The target was GTP cyclohydrolase from Secundilactobacillus kimchicus.

Target sequence: MVNSLPGEMIDQVWFIIDNDLQGVFPLAKTLTFKLVNDNNRVRYNYYENESLVASFDTPFPYSSEIPEDVWAYDDGESQLILLPAESMQ

Starting nanobody, numbered sequentially along the chain: QVQLQESGGGLVQAGGSLRLSCAASGHTSSINVVGWFRQAPGKEREFVGAIYTASDYTSYADSVKDRFTISRDNAKNTVYLEMNNLKPEDTAVYYCAADDVVRFGPDPERYYDYWGQGTQVTVSS

Predicted structure:
């Protein structure tokens, strides 16, 4: 079973979208993030067309149980966090 | 593999205007952000403003907001800093910086891999 993403890390995804990406990048309905280890802290890496275009350092402790791939979907009616490793089951 | 060259610095009277240029060469298509910094004598280098190439969105430090404007010319691979209503406290060496990745955090100076050599701006009272 893939471990769930902690609520504060989910909140950080939406904070990044609303405060750091809006107006800076043309945002699609699905936004792709990778959560990676940076000196035992979680770094959020935002990708467009498989290219890294923005990076966000956080104080969150890194754990190998954190899902690497996190997608944010927002179509104006629903806001969802998708963990592709779970959806492939 | 990106090189940056500032130009347009000089001596200007208080209340005057000056436009700096930052010409980029090399692998410029990967640049996602260009920033301007300045360093006054005896002070730490400080953020002035930035332009994000995906949208041309601009942001500015509070101290220069409403007086400075950043723009770019894609055909020339050049970013401009237009400085209006200059004050003696604007006297500094001005640097442009660029990066392939827009990085967000508390220390913007550390988020740029490419730097120009700087151009002196002196505002006389």
């Amino acid at each position: 079973m893939v471990n769930s993403l902690p609520g504060e890390m989910i909140d950080q995804v939406w904070f990044i979208i609303d405060n750091d990406l809006q107006g800076v990048f043309p945002l699609a309905k699905t936004l792709t993030f990778k959560l990676v280890n940076d000196n035992n802290r979680v770094r959020y890496n935002y990708y467009e067309n498989e290219s890294l275009v923005a990076s966000f350092d956080t104080p969150f402790p890194y754990s190998s149980e954190i899902p690497e791939d996190v997608w944010a979907y927002d179509d104006g009616e629903s806001q969802l966090i998708l963990l592709p490793a779970e959806s492939m089951q | 593999q990106v090189q940056l060259q500032e130009s347009g610095g000089g001596l200007v009277q208080a209340g005057g205007s000056l436009r700096l240029s930052c010409a980029a060469s090399g692998h410029t298509s990967s640049i996602n952000v260009v920033g301007w910094f300045r360093q006054a004598p005896g002070k730490e280098r400080e953020f002035v403003g930035a332009i994000y190439t995906a949208s041309d969105y601009t942001s500015y430090a509070d101290s220069v907001k409403d007086r400075f404007t950043i723009s770019r010319d894609n055909a020339k691979n050049t970013v401009y800093l237009e400085m209006n209503n200059l004050k003696p406290e604007d006297t500094a060496v001005y640097y442009c910086a660029a990066d392939d990745v827009v990085r967000f955090g508390p220390d913007p100076e550390r988020y740029y891999d490419y730097w120009g050599q700087g151009t002196q701006v002196t505002v006389s009272s």

All structures and binding effects described here were computed, not measured.

The first mutant combined A54->G in CDR2 with D100->L in CDR3. Binder A54 had rested against target F25, while D100 had only grazed target L52 and V53. Given these replacements, predicted binding dropped. No reliable bound arrangement emerged, so contacts could not show which was responsible.

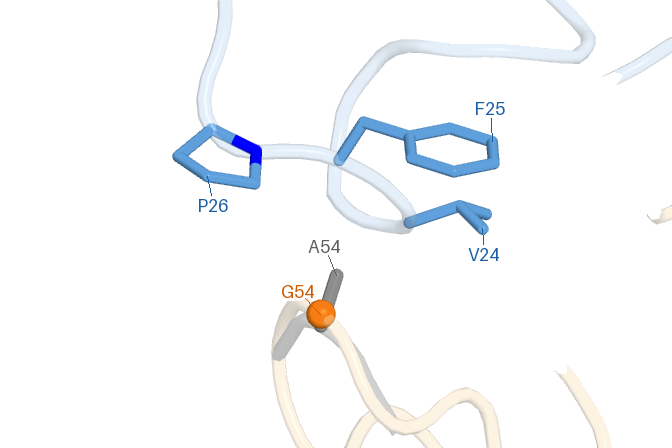
Binder A54->G beside target V24, F25 and P26, with the old side chain gray, the new one orange and target residues blue. Here and below, any dashes link polar atoms that lie close in one sampled model; some don't hold up in repeat predictions, and the text doesn't count them.

S55->W and Y57->I changed two CDR2 residues that lay against target V24, the serine also hydrogen bonding to the backbone of target G23 and V24. Relative to the starting design, this mutant was predicted to bind worse. Its placement was uncertain. Tryptophan may have been too bulky so near the target backbone, though losing the tyrosine ring could also have mattered.

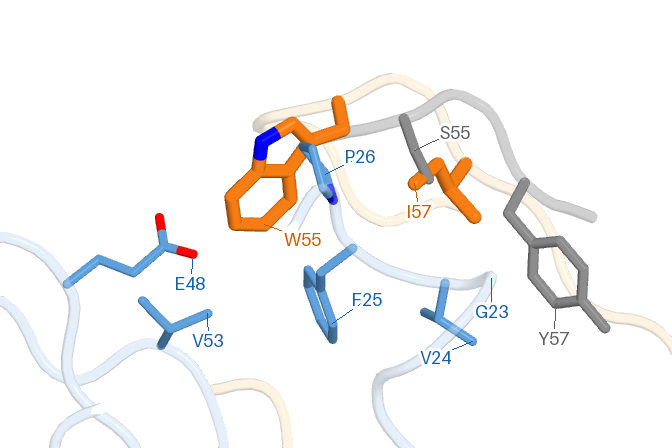
Binder S55->W and Y57->I near target G23, V24, F25 and P26.

S55->T, at that same serine, was paired with F104->H. Binder F104 had contacted target D20 and F56 and shared a backbone hydrogen bond with target S55. Introducing the pair greatly increased predicted affinity, and both were carried forward. Binder T55 kept the serine's hydrogen bonds and also reached target F25, plausibly through its extra methyl group. H104 stayed against target D20 and F56, losing the backbone bond but hydrogen bonding to D20. A polar ring may have suited that acidic neighbour better.

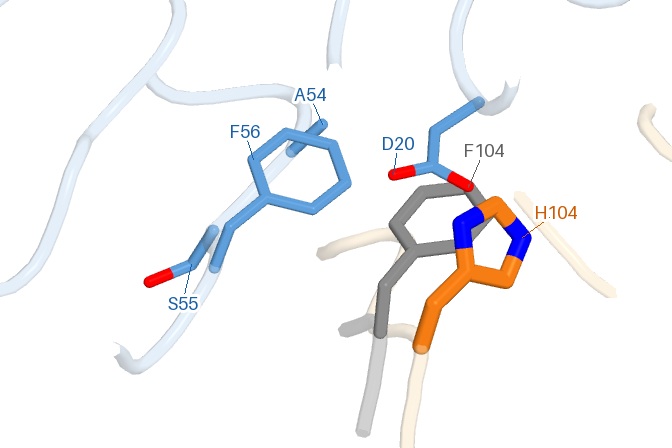
Binder F104->H among target D20, A54, S55 and F56.

A54->G alone removed the binder methyl group that met target F25. Its computed effect on binding was strongly negative. The glycine merely brushed target V24 and P26, and binder H104 lost its hydrogen bond to target D20. Alanine probably supplied a useful hydrophobic contact and restrained the loop more than glycine could.

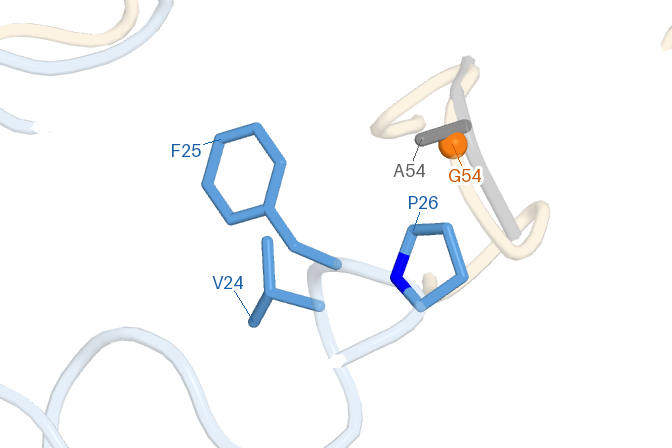
Binder A54->G with target V24, F25 and P26.

Y111->T replaced a CDR3 tyrosine that had no persistent contact with the target. Predicted binding rose, and this became the best design so far. T111 made no steady contact either, but binder H104 gained a backbone hydrogen bond with target D57 while losing its bond to D20, and binder P106 settled against D57. The benefit was probably indirect, through a change in how CDR3 lay along the target strand.

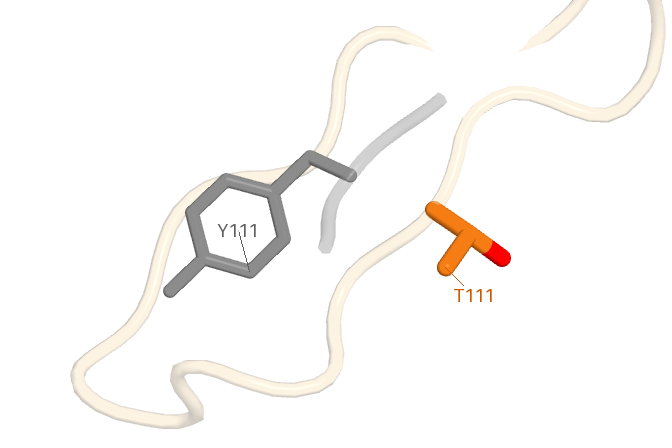
Binder Y111->T, with no target residue near enough to draw.

T55->S and H104->F restored two starting residues. Binder T55 had touched target G23, V24 and F25, and H104 had sat against target D20 and F56. Relative to the best design so far, the mutant was expected to bind far worse. The hydrogen bonds at both positions survived, but the serine packed only against V24, and binder P106 lost its contact with target D57. Looser packing probably explained part of the loss.

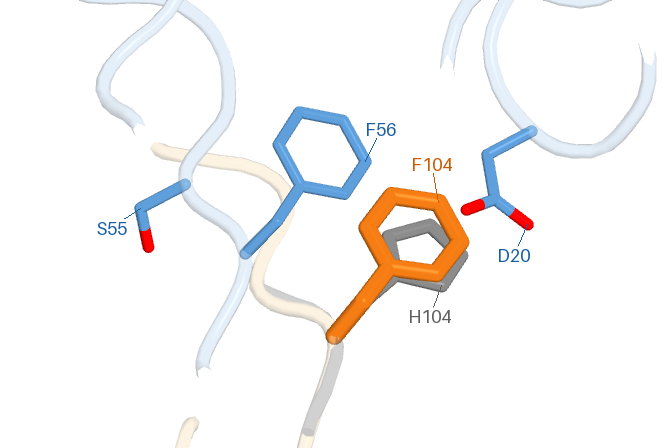
Binder H104->F beside target D20, S55 and F56.

T55->S was next combined with P106->S, changing the threonine beside target G23 to F25 and the proline on target D57. Introducing them decreased modelled affinity. Binder S55 held its hydrogen bonds but packed against V24 alone, and S106 scarcely reached D57. Both replacements removed nonpolar surface, so either could have contributed.

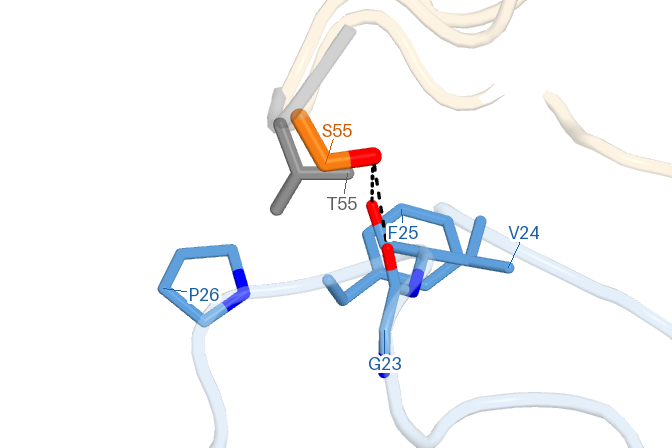
Binder T55->S next to target G23, V24, F25 and P26.

H104->F on its own exchanged the binder ring lying against target D20 and F56. The predicted effect on binding was negative. Phenylalanine kept those contacts and the backbone hydrogen bonds with target S55 and D57, so the contacts did not explain the result. Histidine's polarity may have helped near D20 even without a steady hydrogen bond.

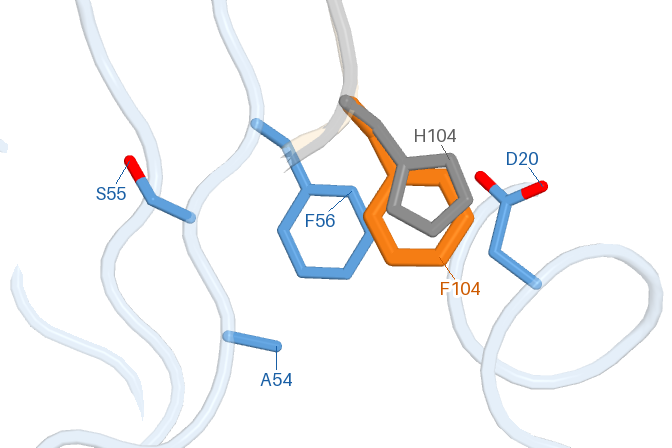
Binder H104->F with target D20, A54, S55 and F56.

A54->V enlarged the binder alanine on target F25, and D100->M replaced the aspartate at the fringe of target L52 and V53. With both, computed binding fell. Valine reached target P26 as well as F25, while methionine remained peripheral. The added contact brought no net benefit, perhaps because a branched side chain fitted awkwardly or because the aspartate had supported CDR3.

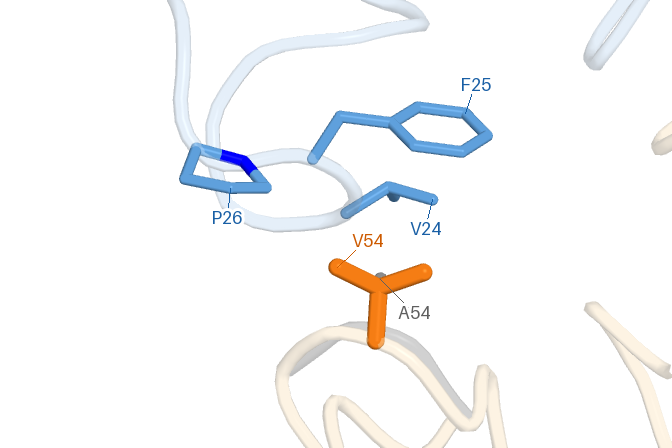
Binder A54->V near target V24, F25 and P26.

N32->R in CDR1 came with D99->N in CDR3. Binder N32 had only skimmed target F25 and V53, and D99 had made no lasting target contact. The mutant was predicted to bind better than the best design so far, and both replacements were kept. R32 hydrogen bonded to the backbone of target L52 and lay against V53, although binder T55 and P106 stopped packing against target G23 and D57, respectively. Arginine's reach was the likelier cause, but an indirect contribution from N99 remained possible.

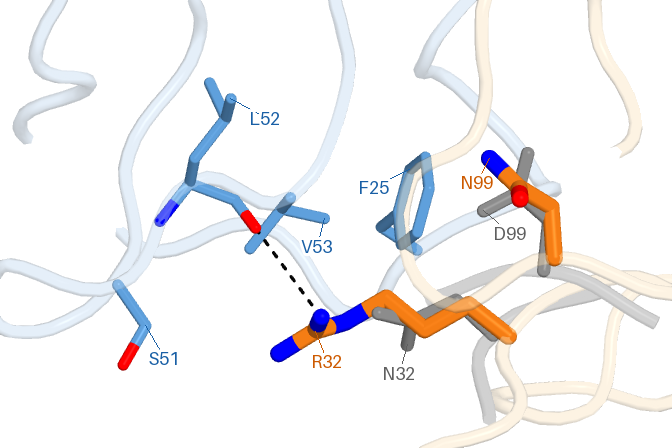
Binder N32->R and D99->N with target F25, S51, L52 and V53.

R32->S shortened that arginine on target L52 and V53, while A54->L enlarged the binder alanine on target F25. Introducing both sharply decreased predicted affinity. S32 had no stable hold on the target. Leucine touched F25 and P26, and binder T55 and V101 gained contacts with target G23 and V53, respectively. The lost arginine contacts may have outweighed these gains, or leucine may itself have fitted poorly.

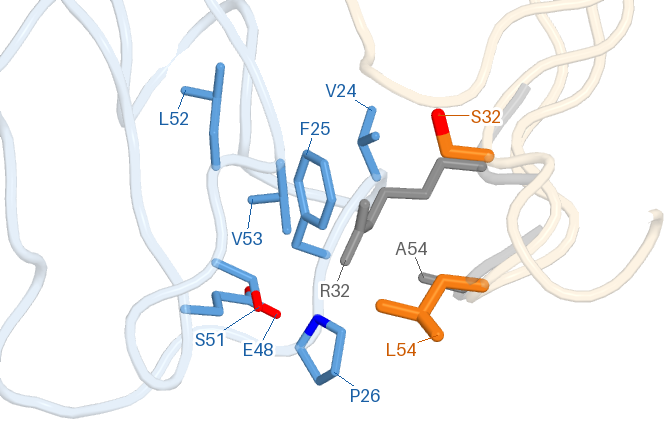
Binder A54->L and R32->S near target F25, P26, L52 and V53.

H104->F was tried again, now in the binder carrying R32 and N99, where the histidine still met target D20 and F56. Its modelled effect on binding was negative. Packing and backbone hydrogen bonds were again preserved, suggesting a preference for the ring's chemistry that the contacts did not capture.

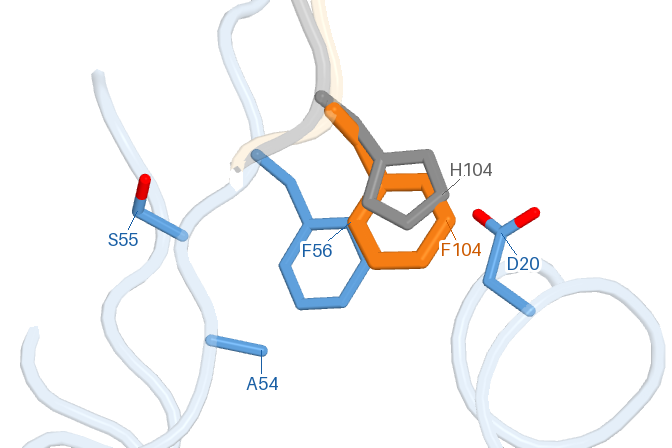
Binder H104->F alongside target D20, A54, S55 and F56.

Y52->M replaced the CDR2 tyrosine that leaned on target V24. Predicted binding dropped steeply, and the mutant could not be placed on the target with confidence. A flexible methionine probably could not reproduce the broad, rigid face that the ring had offered the valine.

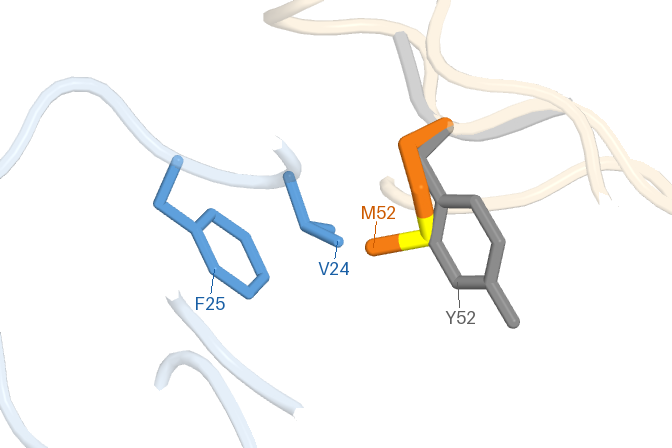
Binder Y52->M, laid onto the earlier design's pose, beside target V24 and F25.

R32->N and H104->F put starting residues back where the binder engaged target L52 and V53, and target D20 and F56. Relative to the best design so far, the mutant was expected to bind worse. Asparagine only brushed target F25 and V53, F104 kept the histidine's contacts, and binder T55 regained packing against target G23. Because H104->F alone had also been unfavorable, the cost of losing the arginine could not be separated.

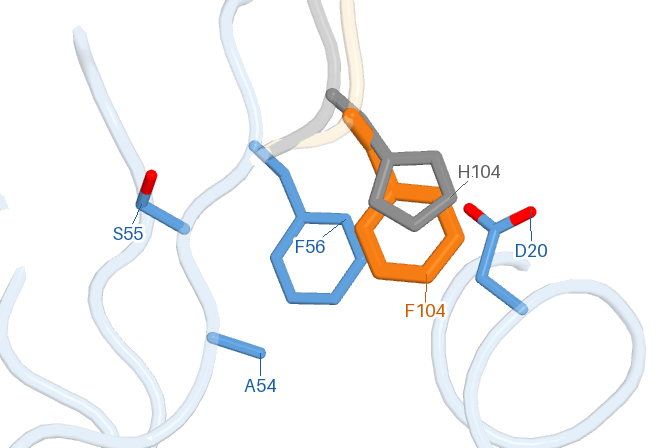
Binder H104->F near target D20, A54, S55 and F56.

R103->A trimmed a CDR3 arginine that had made only glancing contact with target S55. Introducing it greatly decreased computed affinity. Alanine touched that serine just as lightly, leaving the loss unexplained by contacts. The arginine may have shaped the loop or provided longer-range attraction to this acidic target.

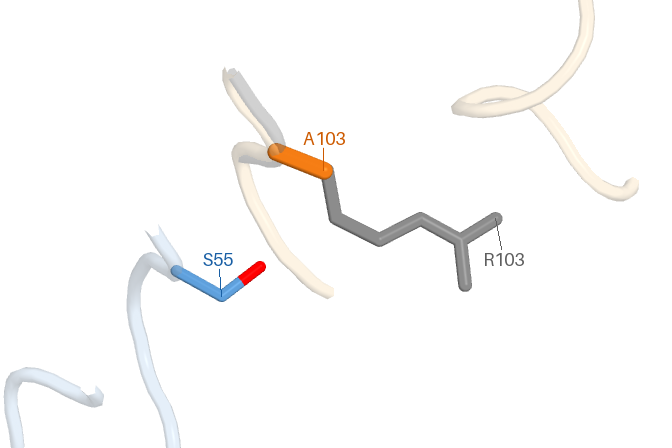
Binder R103->A beside target S55.

T55->H was combined with V102->I. Binder T55 had bonded to the backbone of target G23 and V24 and rested on V24 and F25. V102 had nestled against target F25 and A54, pairing its backbone with target V53 and S55. The predicted effect on binding was strongly negative. No dependable complex was obtained, but either larger side chain could have crowded the area around F25.

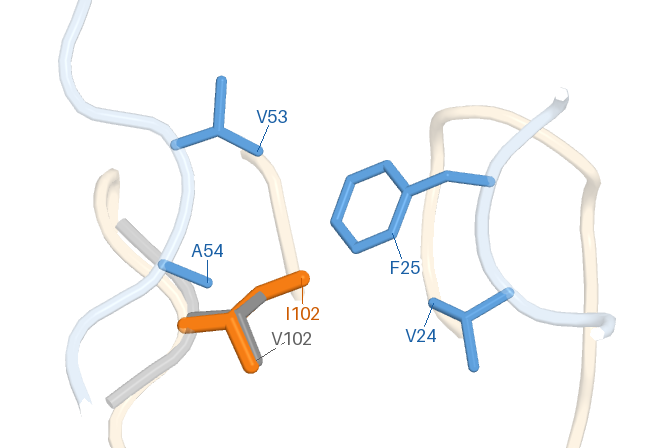
Binder V102->I among target V24, F25, V53 and A54.

T55->S and H104->F were revisited with R32 and N99 present, altering the binder residues on target V24 and F25, and on target D20 and F56. Predicted binding fell sharply. Hydrogen bonds persisted at both positions, but the serine no longer reached F25, and binder Y57 came away from target G23. The loss exceeded that from H104->F alone, suggesting that threonine's methyl group made its own contribution.

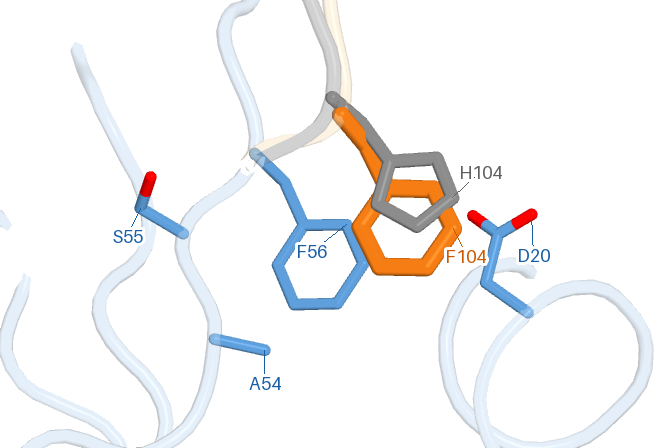
Binder H104->F next to target D20, A54, S55 and F56.

The best design overall carried N32->R, S55->T, D99->N, F104->H and Y111->T. It was predicted to bind far better than the starting nanobody, with a confidently modelled interface.

Final sequence: QVQLQESGGGLVQAGGSLRLSCAASGHTSSIRVVGWFRQAPGKEREFVGAIYTATDYTSYADSVKDRFTISRDNAKNTVYLEMNNLKPEDTAVYYCAANDVVRHGPDPERTYDYWGQGTQVTVSS

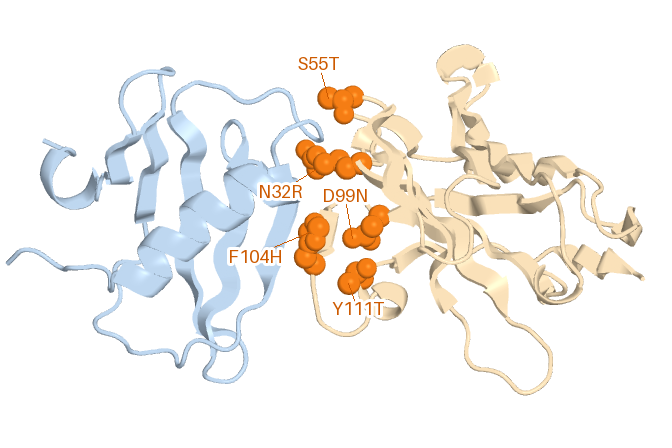
The whole final complex, with the target pale blue, the binder pale orange and side chains that differ from the start as orange spheres.

The predictions favored a binder that gripped both the target's G23 to F25 loop and its L52 to D57 strand. On the loop, they favored an aromatic ring at binder position 52, alanine at 54, and threonine at 55, which combined hydrogen bonding with a compact nonpolar contact. Binder Y57 also covered this loop, though it was never changed alone. Along the strand, the favored binder packed with V101 and V102, paired backbones through V102 and H104, and reached the target L52 backbone with a long hydrogen bond donor, R32, introduced together with N99. Histidine was preferred to phenylalanine at binder position 104, beside target D20. Binder R103 and T111 were also favored despite little or no direct contact.

The predictions argued against glycine at binder position 54, methionine at 52, alanine at 103 and a return to serine at 55. Mutants with side chains larger than alanine at 54 or threonine at 55 were also disfavored, although each carried a second replacement that could have shared the cost.